# Reading a minibinder's interface with a HIT domain protein

The target is a HIT domain-containing protein from Betaproteobacteria.

Target sequence: MLDRRITVPQGYAERGCVLVSYRLPLLKHCFVLCSDAEGLDAAGQIELMSFFLLEAQRLALASVGDPQAFMLIHSGESVRKRASWHLHVFVVQRRWQKAWVYSVLGIKNLVLAGYTAVRGRTRKPAVDSPSTSTG

Starting binder, 70 residues: DEEALREFASYLSPEEKFFFLLYIAAFRLNADDGDDDYFIIINGDRKRGTIFVLIYNAKKDKFKFFELPQ

The two are predicted to dock like this:
């Protein structure tokens, strides 16, 4: 059962941001840093990423007492499709926890790839083999 | 052109490397040459008190690695 909590810590509201907290098997402190900011120029994007980096360190410190115990992972797909930023922060103290994060995300991507292939929704006739049309 | 990947991976344990490479392979399987097919991974490094960054652009199949000062 996925239990997600949404909060708006200090400094988030002025940036259009919220914090989503959740748990994974074997990993108690998982977060998504979300922003609904749109149309940011390069400087705005850098500022937002800098804020998220500082937040990742704050969350790691608050969760386990070590501001360096984090992994921040961002995929560009969320910006394009949702007009929002979704950066994952995992608080990880041990090497096996980092390996676990990579395995979870890798498996998720493999499942997504399999799901897309089964649906055939992105099966475009983009492989334009030389036409064999005979007229 | 995997020098950046090797630099980032040099800070990982063998277990981390294995699943990190699995993550990359899986990410590539989902990439469709869009400008949105990239990822950024940022790790803290307790040993040095620094932050390591890996950026991967699937369209160009290129990695960039750098450290951020504390």
């Amino acid at each position: 059962m996925l239990d997600r909590r949404i909060t708006v810590p200090q400094g988030y509201a002025e940036r259009g941001c919220v914090l989503v907290s959740y748990r994974l098997p074997l990993l108690k402190h998982c977060f998504v840093l979300c922003s609904d900011a749109e149309g940011l120029d390069a400087a705005g994007q850098i500022e937002l990423m800098s804020f998220f980096l500082l937040e990742a360190q704050r969350l790691a410190l608050a969760s386990v007492g070590d501001p360096q115990a984090f992994m921040l992972i961002h995929s560009g797909e969320s910006v394009r499709k949702r007009a929002s930023w979704h950066l994952h922060v995992f608080v990880v103290q041990r090497r096996w926890q980092k390996a676990w994060v990579y395995s979870v995300l890798g498996i998720k991507n493999l499942v997504l790839a399999g799901y897309t292939a089964v649906r055939g929704r992105t099966r475009k006739p983009a492989v334009d083999s030389p036409s064999t049309s005979t007229g | 052109d995997e020098e950046a990947l090797r630099e980032f991976a040099s800070y990982l344990s063998p277990e981390e490397k294995f699943f990190f490479l699995l993550y990359i392979a899986a990410f590539r399987l989902n990439a469709d040459d869009g400008d949105d097919d990239y990822f950024i991974i940022i790790n803290g490094d307790r040993k040095r008190g620094t932050i390591f960054v890996l950026i991967y652009n699937a369209k160009k199949d290129k990695f960039k690695f750098f450290e951020l000062p504390q």

The binder holds on in two ways. Its second helix lays Glu16, Phe19, Phe20, Tyr23, Ala26 and Asn30 along the target helix spanning Arg95 to Ala113. Its first strand pairs, through the backbone of Tyr38, Ile40, Ile42 and Gly44, with the target stretch from Phe70 to Gly76. Flanking loops add salt bridges, from binder Asp36 to target Arg80 and from binder Arg46 to target Asp66.

All structures here are computed, and each shift in binding is a model's estimate of the interface, not a measurement. Changes are always in the binder. Each candidate is built on the current lead, initially the starting design, and compared with it.

## The helix and the paired strand

Problem: Phe8 grazes target Tyr102, and Phe39 grazes target His74 and Ser75. What does Phe8Trp/Phe39Tyr do?

Solution: The calculation strongly disfavors it and yields no reliable binding mode. Extra bulk may disturb the binder's own packing, but such faint contacts explain little.

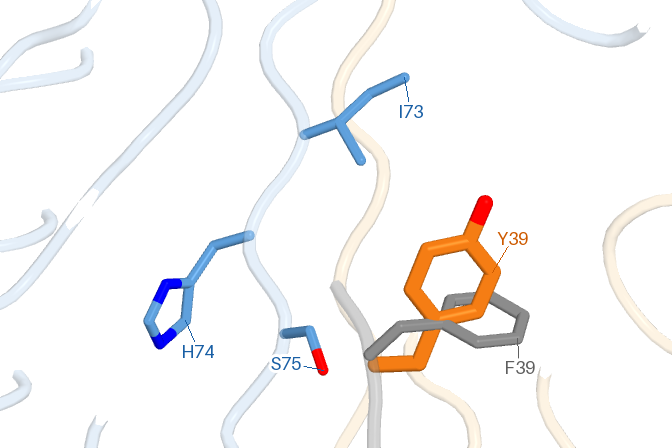
Phe39Tyr beside target Ile73, His74 and Ser75, with the old side chain gray, the new one orange and target residues blue. Dashes in these pictures mark polar contacts in a single prediction; the text goes by what most predictions agree on, which may be fewer bonds.

Problem: Glu16 rests against target Arg95 and Lys98, while Phe27 brushes target Ser75 and Asn109. How does Glu16Asp/Phe27Tyr fare?

Solution: Computed binding goes down. Asp16 hydrogen bonds to the backbone of target Ala99 instead, and Tyr27 stays marginal. The shorter acid may reach the basic pair less well.

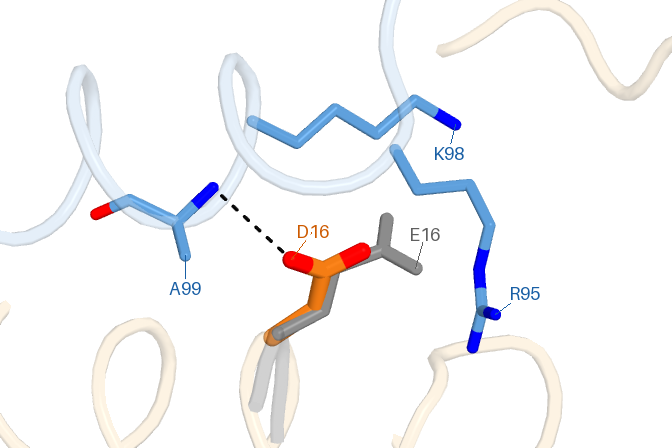
Glu16Asp with target Arg95, Lys98 and Ala99.

Problem: What about Phe8His/Phe39Met, at the positions skimming target Tyr102, His74 and Ser75?

Solution: It is predicted to be neutral, and the current lead stays. Both new residues touch the target only lightly, and methionine plausibly preserves the hydrophobic character of position 39.

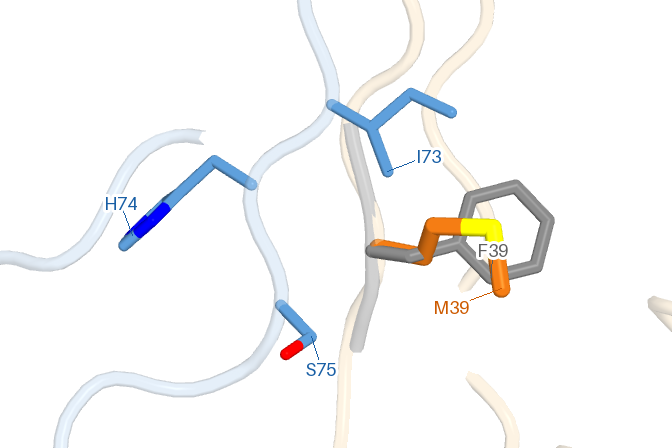
Phe39Met near target Ile73, His74 and Ser75.

Problem: Asp36 binds target Glu77 and Arg80, Tyr38 lies against target His74 and Gly76, and Arg46 pairs with target Asp66. What follows from Asp36Thr/Tyr38Asn/Arg46Lys?

Solution: Predicted affinity is lower. Lys46 keeps the salt bridge, but Thr36 disengages and Asn38 scarcely reaches target His74. The loss probably arises at that end of the strand.

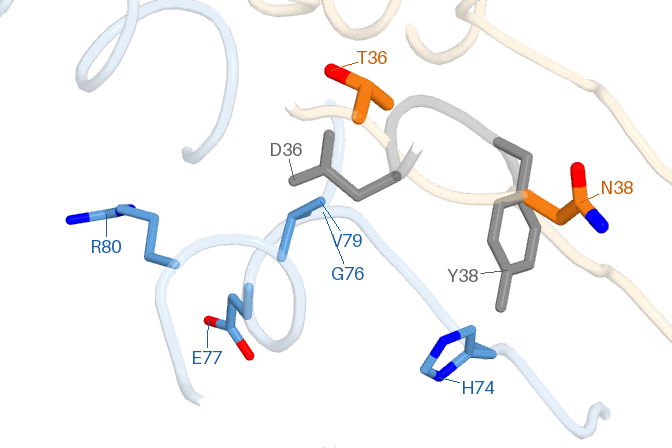
Tyr38Asn and Asp36Thr with target His74, Gly76, Glu77, Val79 and Arg80.

Problem: Ala26 nestles against target Gly106, Asn109 and Leu110, and Phe39 skims target His74 and Ser75. How does Ala26His/Phe39Ser compare?

Solution: A far weaker binder is expected, with no dependable docking. Histidine may be too large for this close approach between helices, or serine may remove hydrophobic support from the strand.

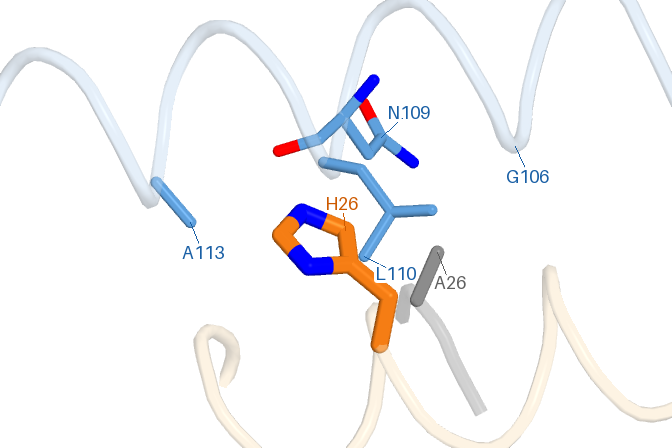
Ala26His facing target Gly106, Asn109, Leu110 and Ala113.

Problem: Leu29 brushes target Leu110 and Ala113, Ile40 pairs with and leans on target His74, and Gly49 grazes target Gln68. What does Leu29Trp/Ile40Leu/Gly49His bring?

Solution: It is predicted to be deleterious. Leu40 keeps the backbone bond but leans on target Met49, the new rings find little to hold, and binder Ala26 leaves target Gly106. The added bulk apparently buys no useful contact.

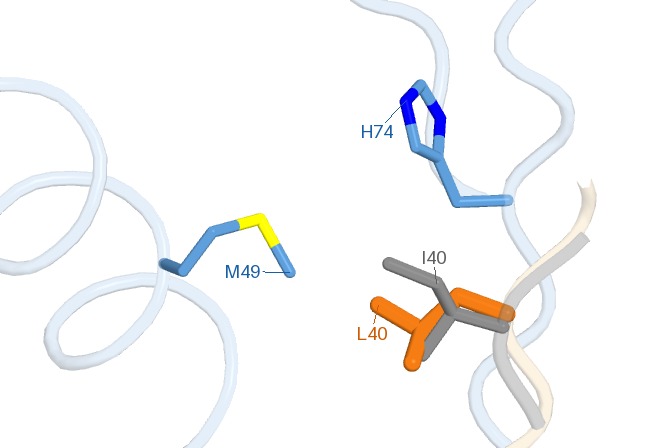
Ile40Leu with target Met49 and His74.

Problem: Phe27 and Phe39 both skirt target Ser75, and Ile40 lies against target His74. Where does Phe27Trp/Phe39Tyr/Ile40Ala land?

Solution: The calculation disfavors it. Tyr39 settles against target Ser75, but Trp27 stays marginal, Ala40 keeps only its backbone bond, and binder Tyr38 loses its hydrogen bond to target His74. Thinner packing around that histidine may outweigh the gains.

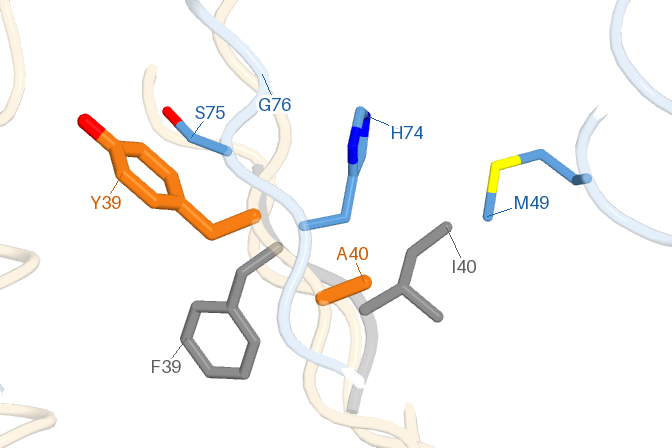
Ile40Ala and Phe39Tyr with target Met49, His74, Ser75 and Gly76.

Problem: Ser13 just reaches target Arg95, while Tyr38 covers target His74 and bonds to the backbone of target Gly76. What happens with Ser13Gly/Tyr38Gln?

Solution: Computed binding falls. Gly13 remains peripheral, and Gln38 touches target Gly76 without the backbone bond. Together with Asn38, this suggests that a ring helps seat the strand.

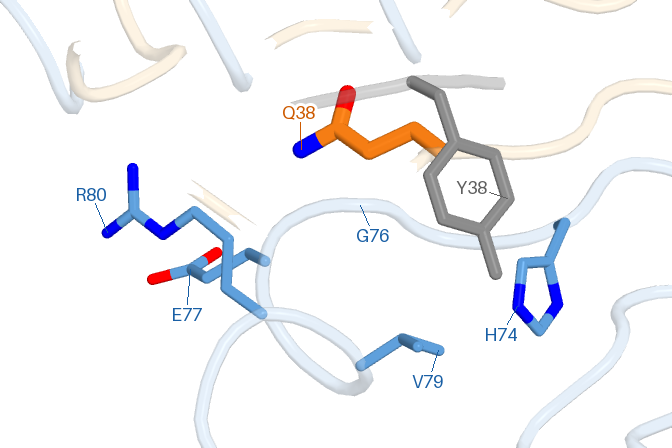
Tyr38Gln with target His74, Gly76, Glu77, Val79 and Arg80.

Problem: Phe8 grazes target Tyr102, Glu16 meets target Arg95 and Lys98, and Asn30 hydrogen bonds to the backbone of target Asn109 and Ala113. What of Phe8Asp/Glu16Asp/Asn30Arg?

Solution: Predicted affinity is much lower, and no trustworthy complex emerges. Arginine may not fit where asparagine did, or a charge at position 8 may unsettle the fold.

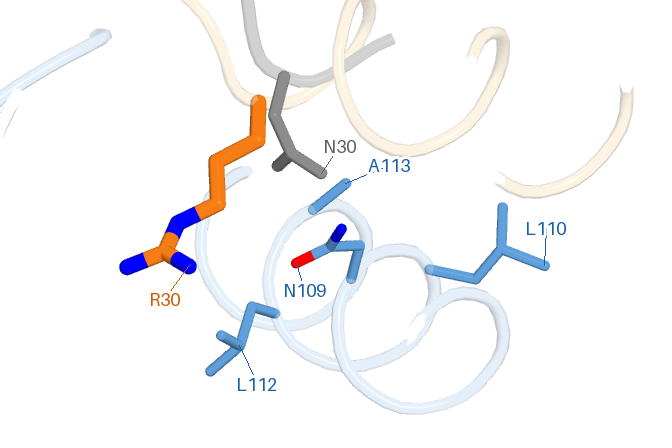
Asn30Arg beside target Asn109, Leu110, Leu112 and Ala113.

## The loops and the rim of the interface

Problem: Leu12 has no lasting target contact, and Arg46 lies along target Asp66 and Gln68, forming a salt bridge with the former. What does Leu12Gln/Arg46Ser do?

Solution: The calculation favors it, and it becomes the current lead. Gln12 hydrogen bonds to target Tyr102, and Ser46 to target Asp66. Either could be responsible, but the salt bridge appears dispensable.

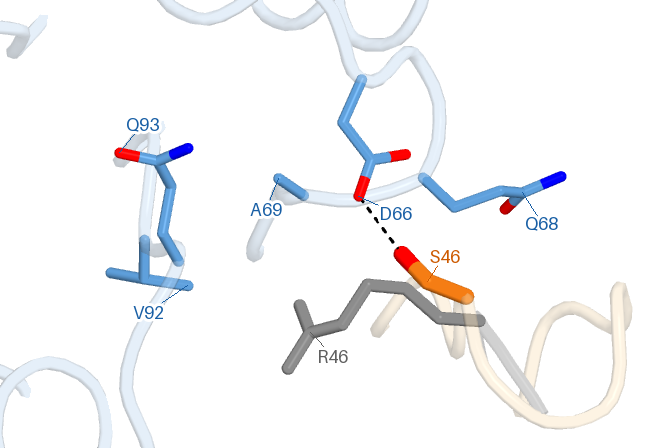
Arg46Ser with target Asp66, Gln68, Ala69, Val92 and Gln93.

Problem: Neither Asp33 nor Asp35 holds on to the target. How does Asp33Ala/Asp35Leu fare?

Solution: Computed binding goes up, and both changes carry forward. Ala33 meets target Ala113 and Leu35 meets target Leu112, although binder Gln12 loses its hydrogen bond. Nonpolar side chains likely suit this hydrophobic patch better than acids, which are costly to strip of water.

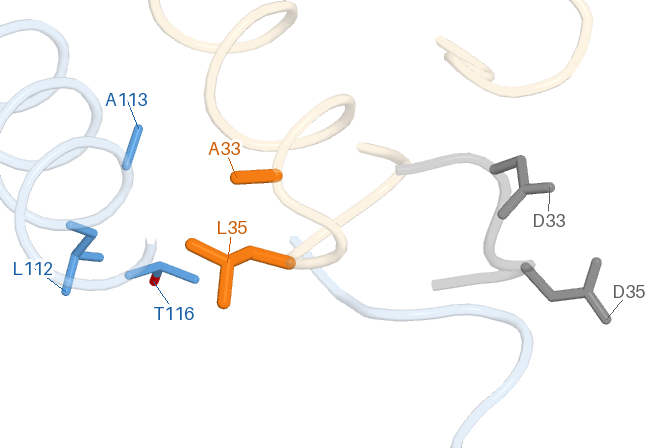
Asp35Leu and Asp33Ala with target Leu112, Ala113 and Thr116, the old binder overlaid on the new pose.

## The aromatic contacts and their neighbors

Problem: Phe19 sits on target Ala99, and Phe27 skims target Ser75 and Asn109. What comes of Phe19Tyr/Phe27Leu?

Solution: It is predicted to be severely deleterious. The binder moves: Tyr19 now meets target Ser50, Leu27 touches nothing consistently, and Phe20 leaves target Tyr102. A hydroxyl may be unwelcome against the target helix, though the lost ring at 27 could also matter.

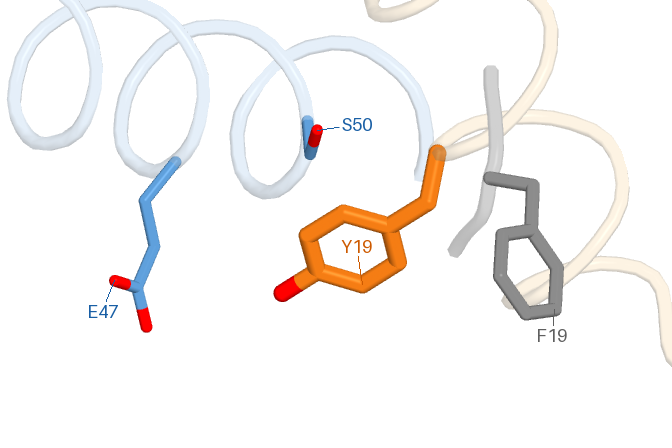
Phe19Tyr with target Glu47 and Ser50, the old binder overlaid on the new pose.

Problem: Ala26 touches target Gly106 and Leu110, Leu35 touches target Leu112, and Tyr38 spans target His74 to Ser78, hydrogen bonding to the histidine. What about Ala26Ser/Leu35Ile/Tyr38Phe?

Solution: This candidate is expected to be a stronger binder and becomes the current lead. Ser26 adds a hydrogen bond to target Asn109, Ile35 stays on target Leu112, and Phe38 retains the packing and backbone bond. Serine seems small enough to fit, and the ring at 38 seems to matter more than its hydroxyl.

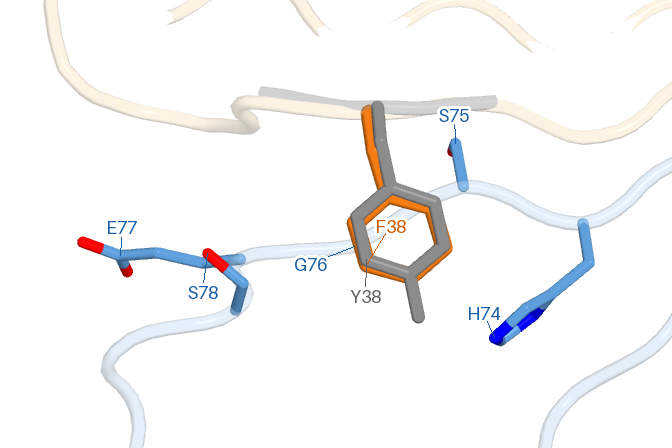
Tyr38Phe along target His74, Ser75, Gly76, Glu77 and Ser78.

Problem: Phe20 rests on target Tyr102, and Leu68 grazes target Leu53. How does Phe20Tyr/Leu68Ile compare?

Solution: Predicted affinity is lower. Both residues keep the same partners, so the contacts do not explain the drop.

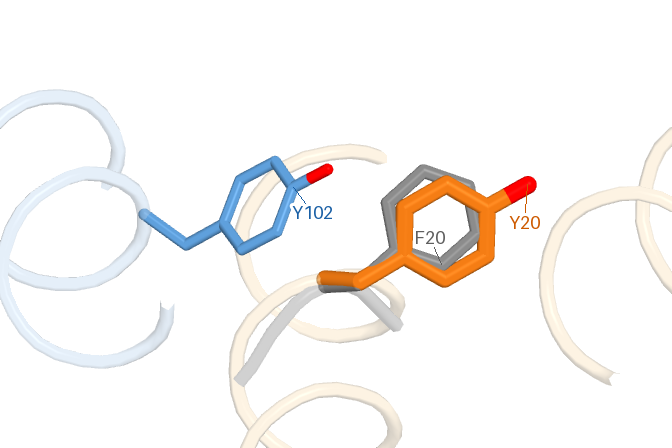
Phe20Tyr against target Tyr102.

Problem: Glu15 brushes target Arg95 and Ala99, Phe19 covers target Ala99 and Ser103, and Phe38 spans target His74 to Ser78. What does Glu15Asp/Phe19Met/Phe38Thr give?

Solution: Computed binding drops sharply, leaving no credible placement. Removing rings from both helix and strand probably loosens both grips at once.

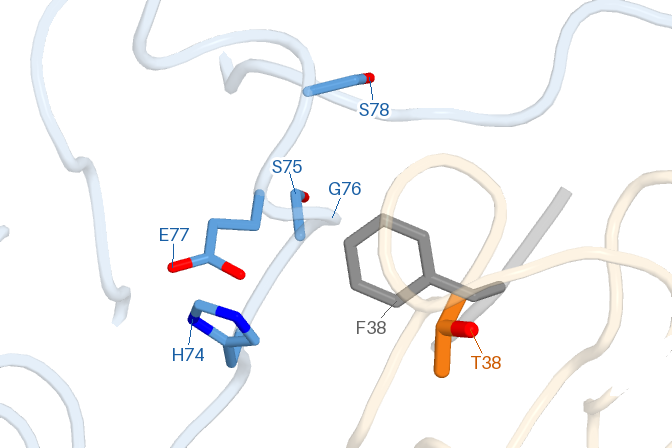
Phe38Thr along target His74, Ser75, Gly76, Glu77 and Ser78.

Problem: Tyr23 lies on target Tyr102 and Leu105, Asn43 touches target Met71 and hydrogen bonds to target Tyr102, and Lys47 has no stable partner. What follows from Tyr23Phe/Asn43Asp/Lys47Asp?

Solution: It is predicted to be beneficial and takes over as the current lead. Phe23 also reaches target Gly106, while Asp43 and Asp47 form salt bridges with target Lys98 and Arg95, respectively. Matching this basic patch is a plausible reason, though the ring change may contribute.

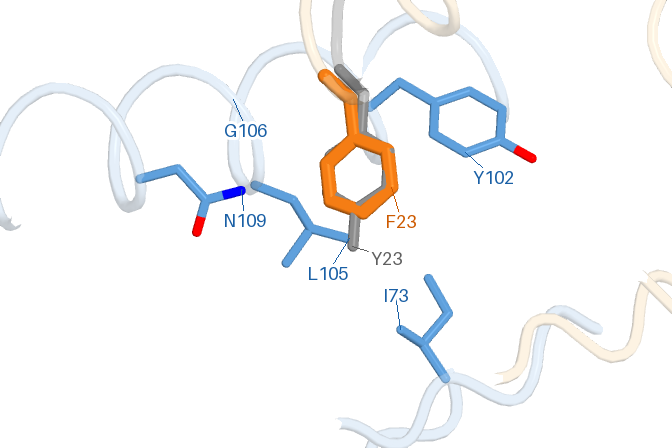
Tyr23Phe among target Ile73, Tyr102, Leu105, Gly106 and Asn109.

Problem: Leu29 skims target Leu110 and Ala113, and Phe39 now rests on target Ser75. What happens with Leu29Ile/Phe39Ser?

Solution: A much weaker binder is expected. Ile29 engages target Leu110, but Ser39 makes only glancing contact, and binder Ser26 slips off target Gly106 and Leu110. Both candidates with Ser39 fare very poorly while Met39 is tolerated, suggesting a need for hydrophobic bulk.

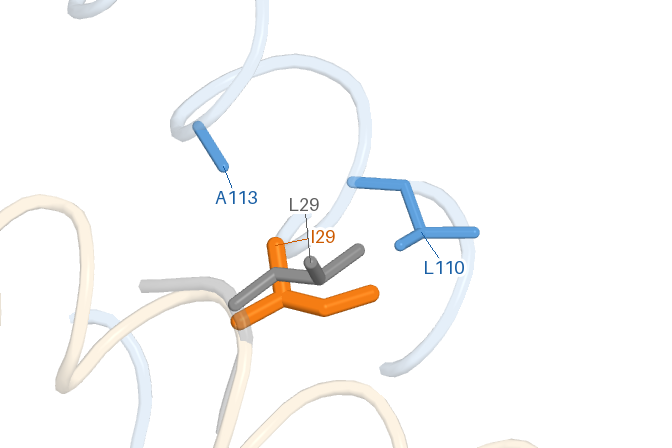
Leu29Ile with target Leu110 and Ala113.

Problem: Phe20 meets target Tyr102, and Asp36 hydrogen bonds along target Ser75 to Glu77, close to the glutamate's like charge. Where does Phe20Tyr/Asp36Lys land?

Solution: Predicted affinity is essentially unchanged, so the current lead stays. Tyr20 remains on target Tyr102, and Lys36 gives up the hydrogen bonds. Relief of charge repulsion may offset that loss.

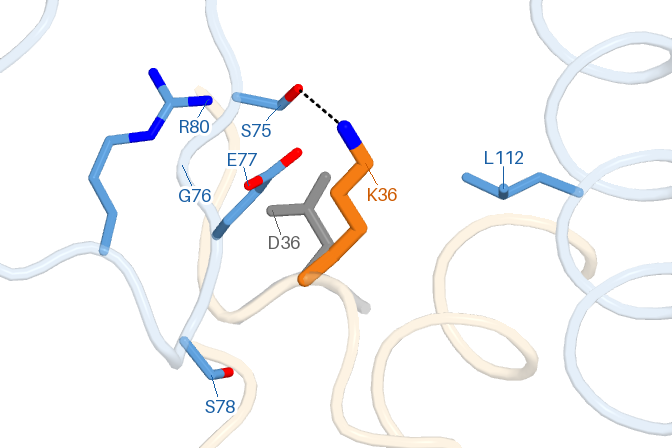
Asp36Lys with target Ser75, Gly76, Glu77, Ser78, Arg80 and Leu112.

Problem: Phe27 brushes target Ser75 and Asn109, and Phe38 covers target His74, Ser75 and Gly76. What does Phe27Glu/Phe38Glu do?

Solution: The calculation heavily disfavors it and finds no convincing complex. Charges replacing these rings probably spoil hydrophobic packing, and Glu38 might also be repelled by target Glu77.

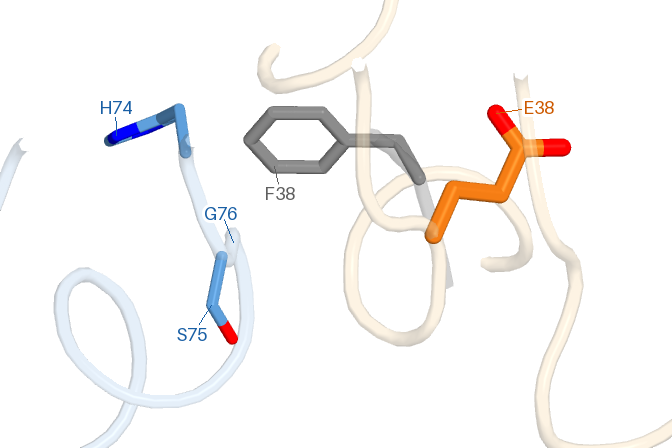
Phe38Glu beside target His74, Ser75 and Gly76.

## What the target wants

The best design is the candidate that introduces Tyr23Phe/Asn43Asp/Lys47Asp. Relative to the start, it also carries Leu12Gln/Ala26Ser/Asp33Ala/Asp35Ile/Tyr38Phe/Arg46Ser. Its interface is modelled with confidence, and its predicted binding is far stronger than the starting design's.

Final sequence: DEEALREFASYQSPEEKFFFLLFIASFRLNADAGIDDFFIIIDGDSDRGTIFVLIYNAKKDKFKFFELPQ

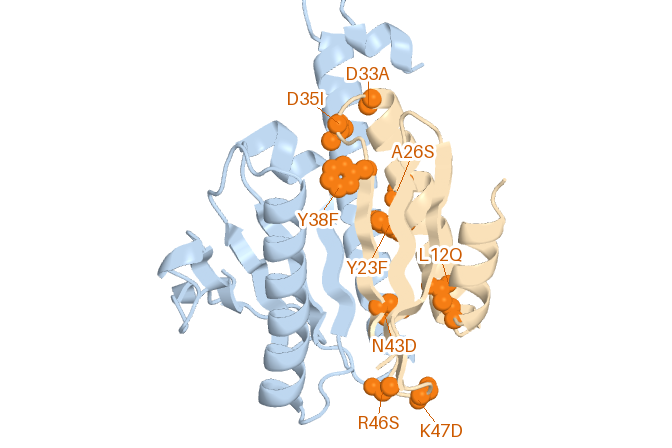
The final complex, with the target pale blue, the binder pale orange and side chains that differ from the start as orange spheres.

Since changes always come in groups, the role of any single one is an inference. Along the target helix, the predictions favor phenylalanines at binder positions 19, 20 and 23 around target Tyr102, a small residue at 26 facing target Gly106, and asparagine at 30 near target Asn109. Nonpolar residues at 33 and 35 suit the patch around target Leu112.

Along the strand, they favor intact backbone pairing through binder positions 38, 40, 42 and 44, with an aromatic ring at 38, a sizable hydrophobic residue at 39, and isoleucines retained at 40 and 42. Acids at binder positions 16, 43, 45 and 47 complement target Arg95 and Lys98, while serine at 46 suffices for target Asp66.

The predictions argue against nonaromatic polar residues at binder position 38, serine at 39, bulk at 26 or 30, and shortening Glu16. They also favor leaving binder Phe19 and Phe27 alone: even though Phe27 hardly meets the target, every candidate that replaces it is computed to bind more weakly.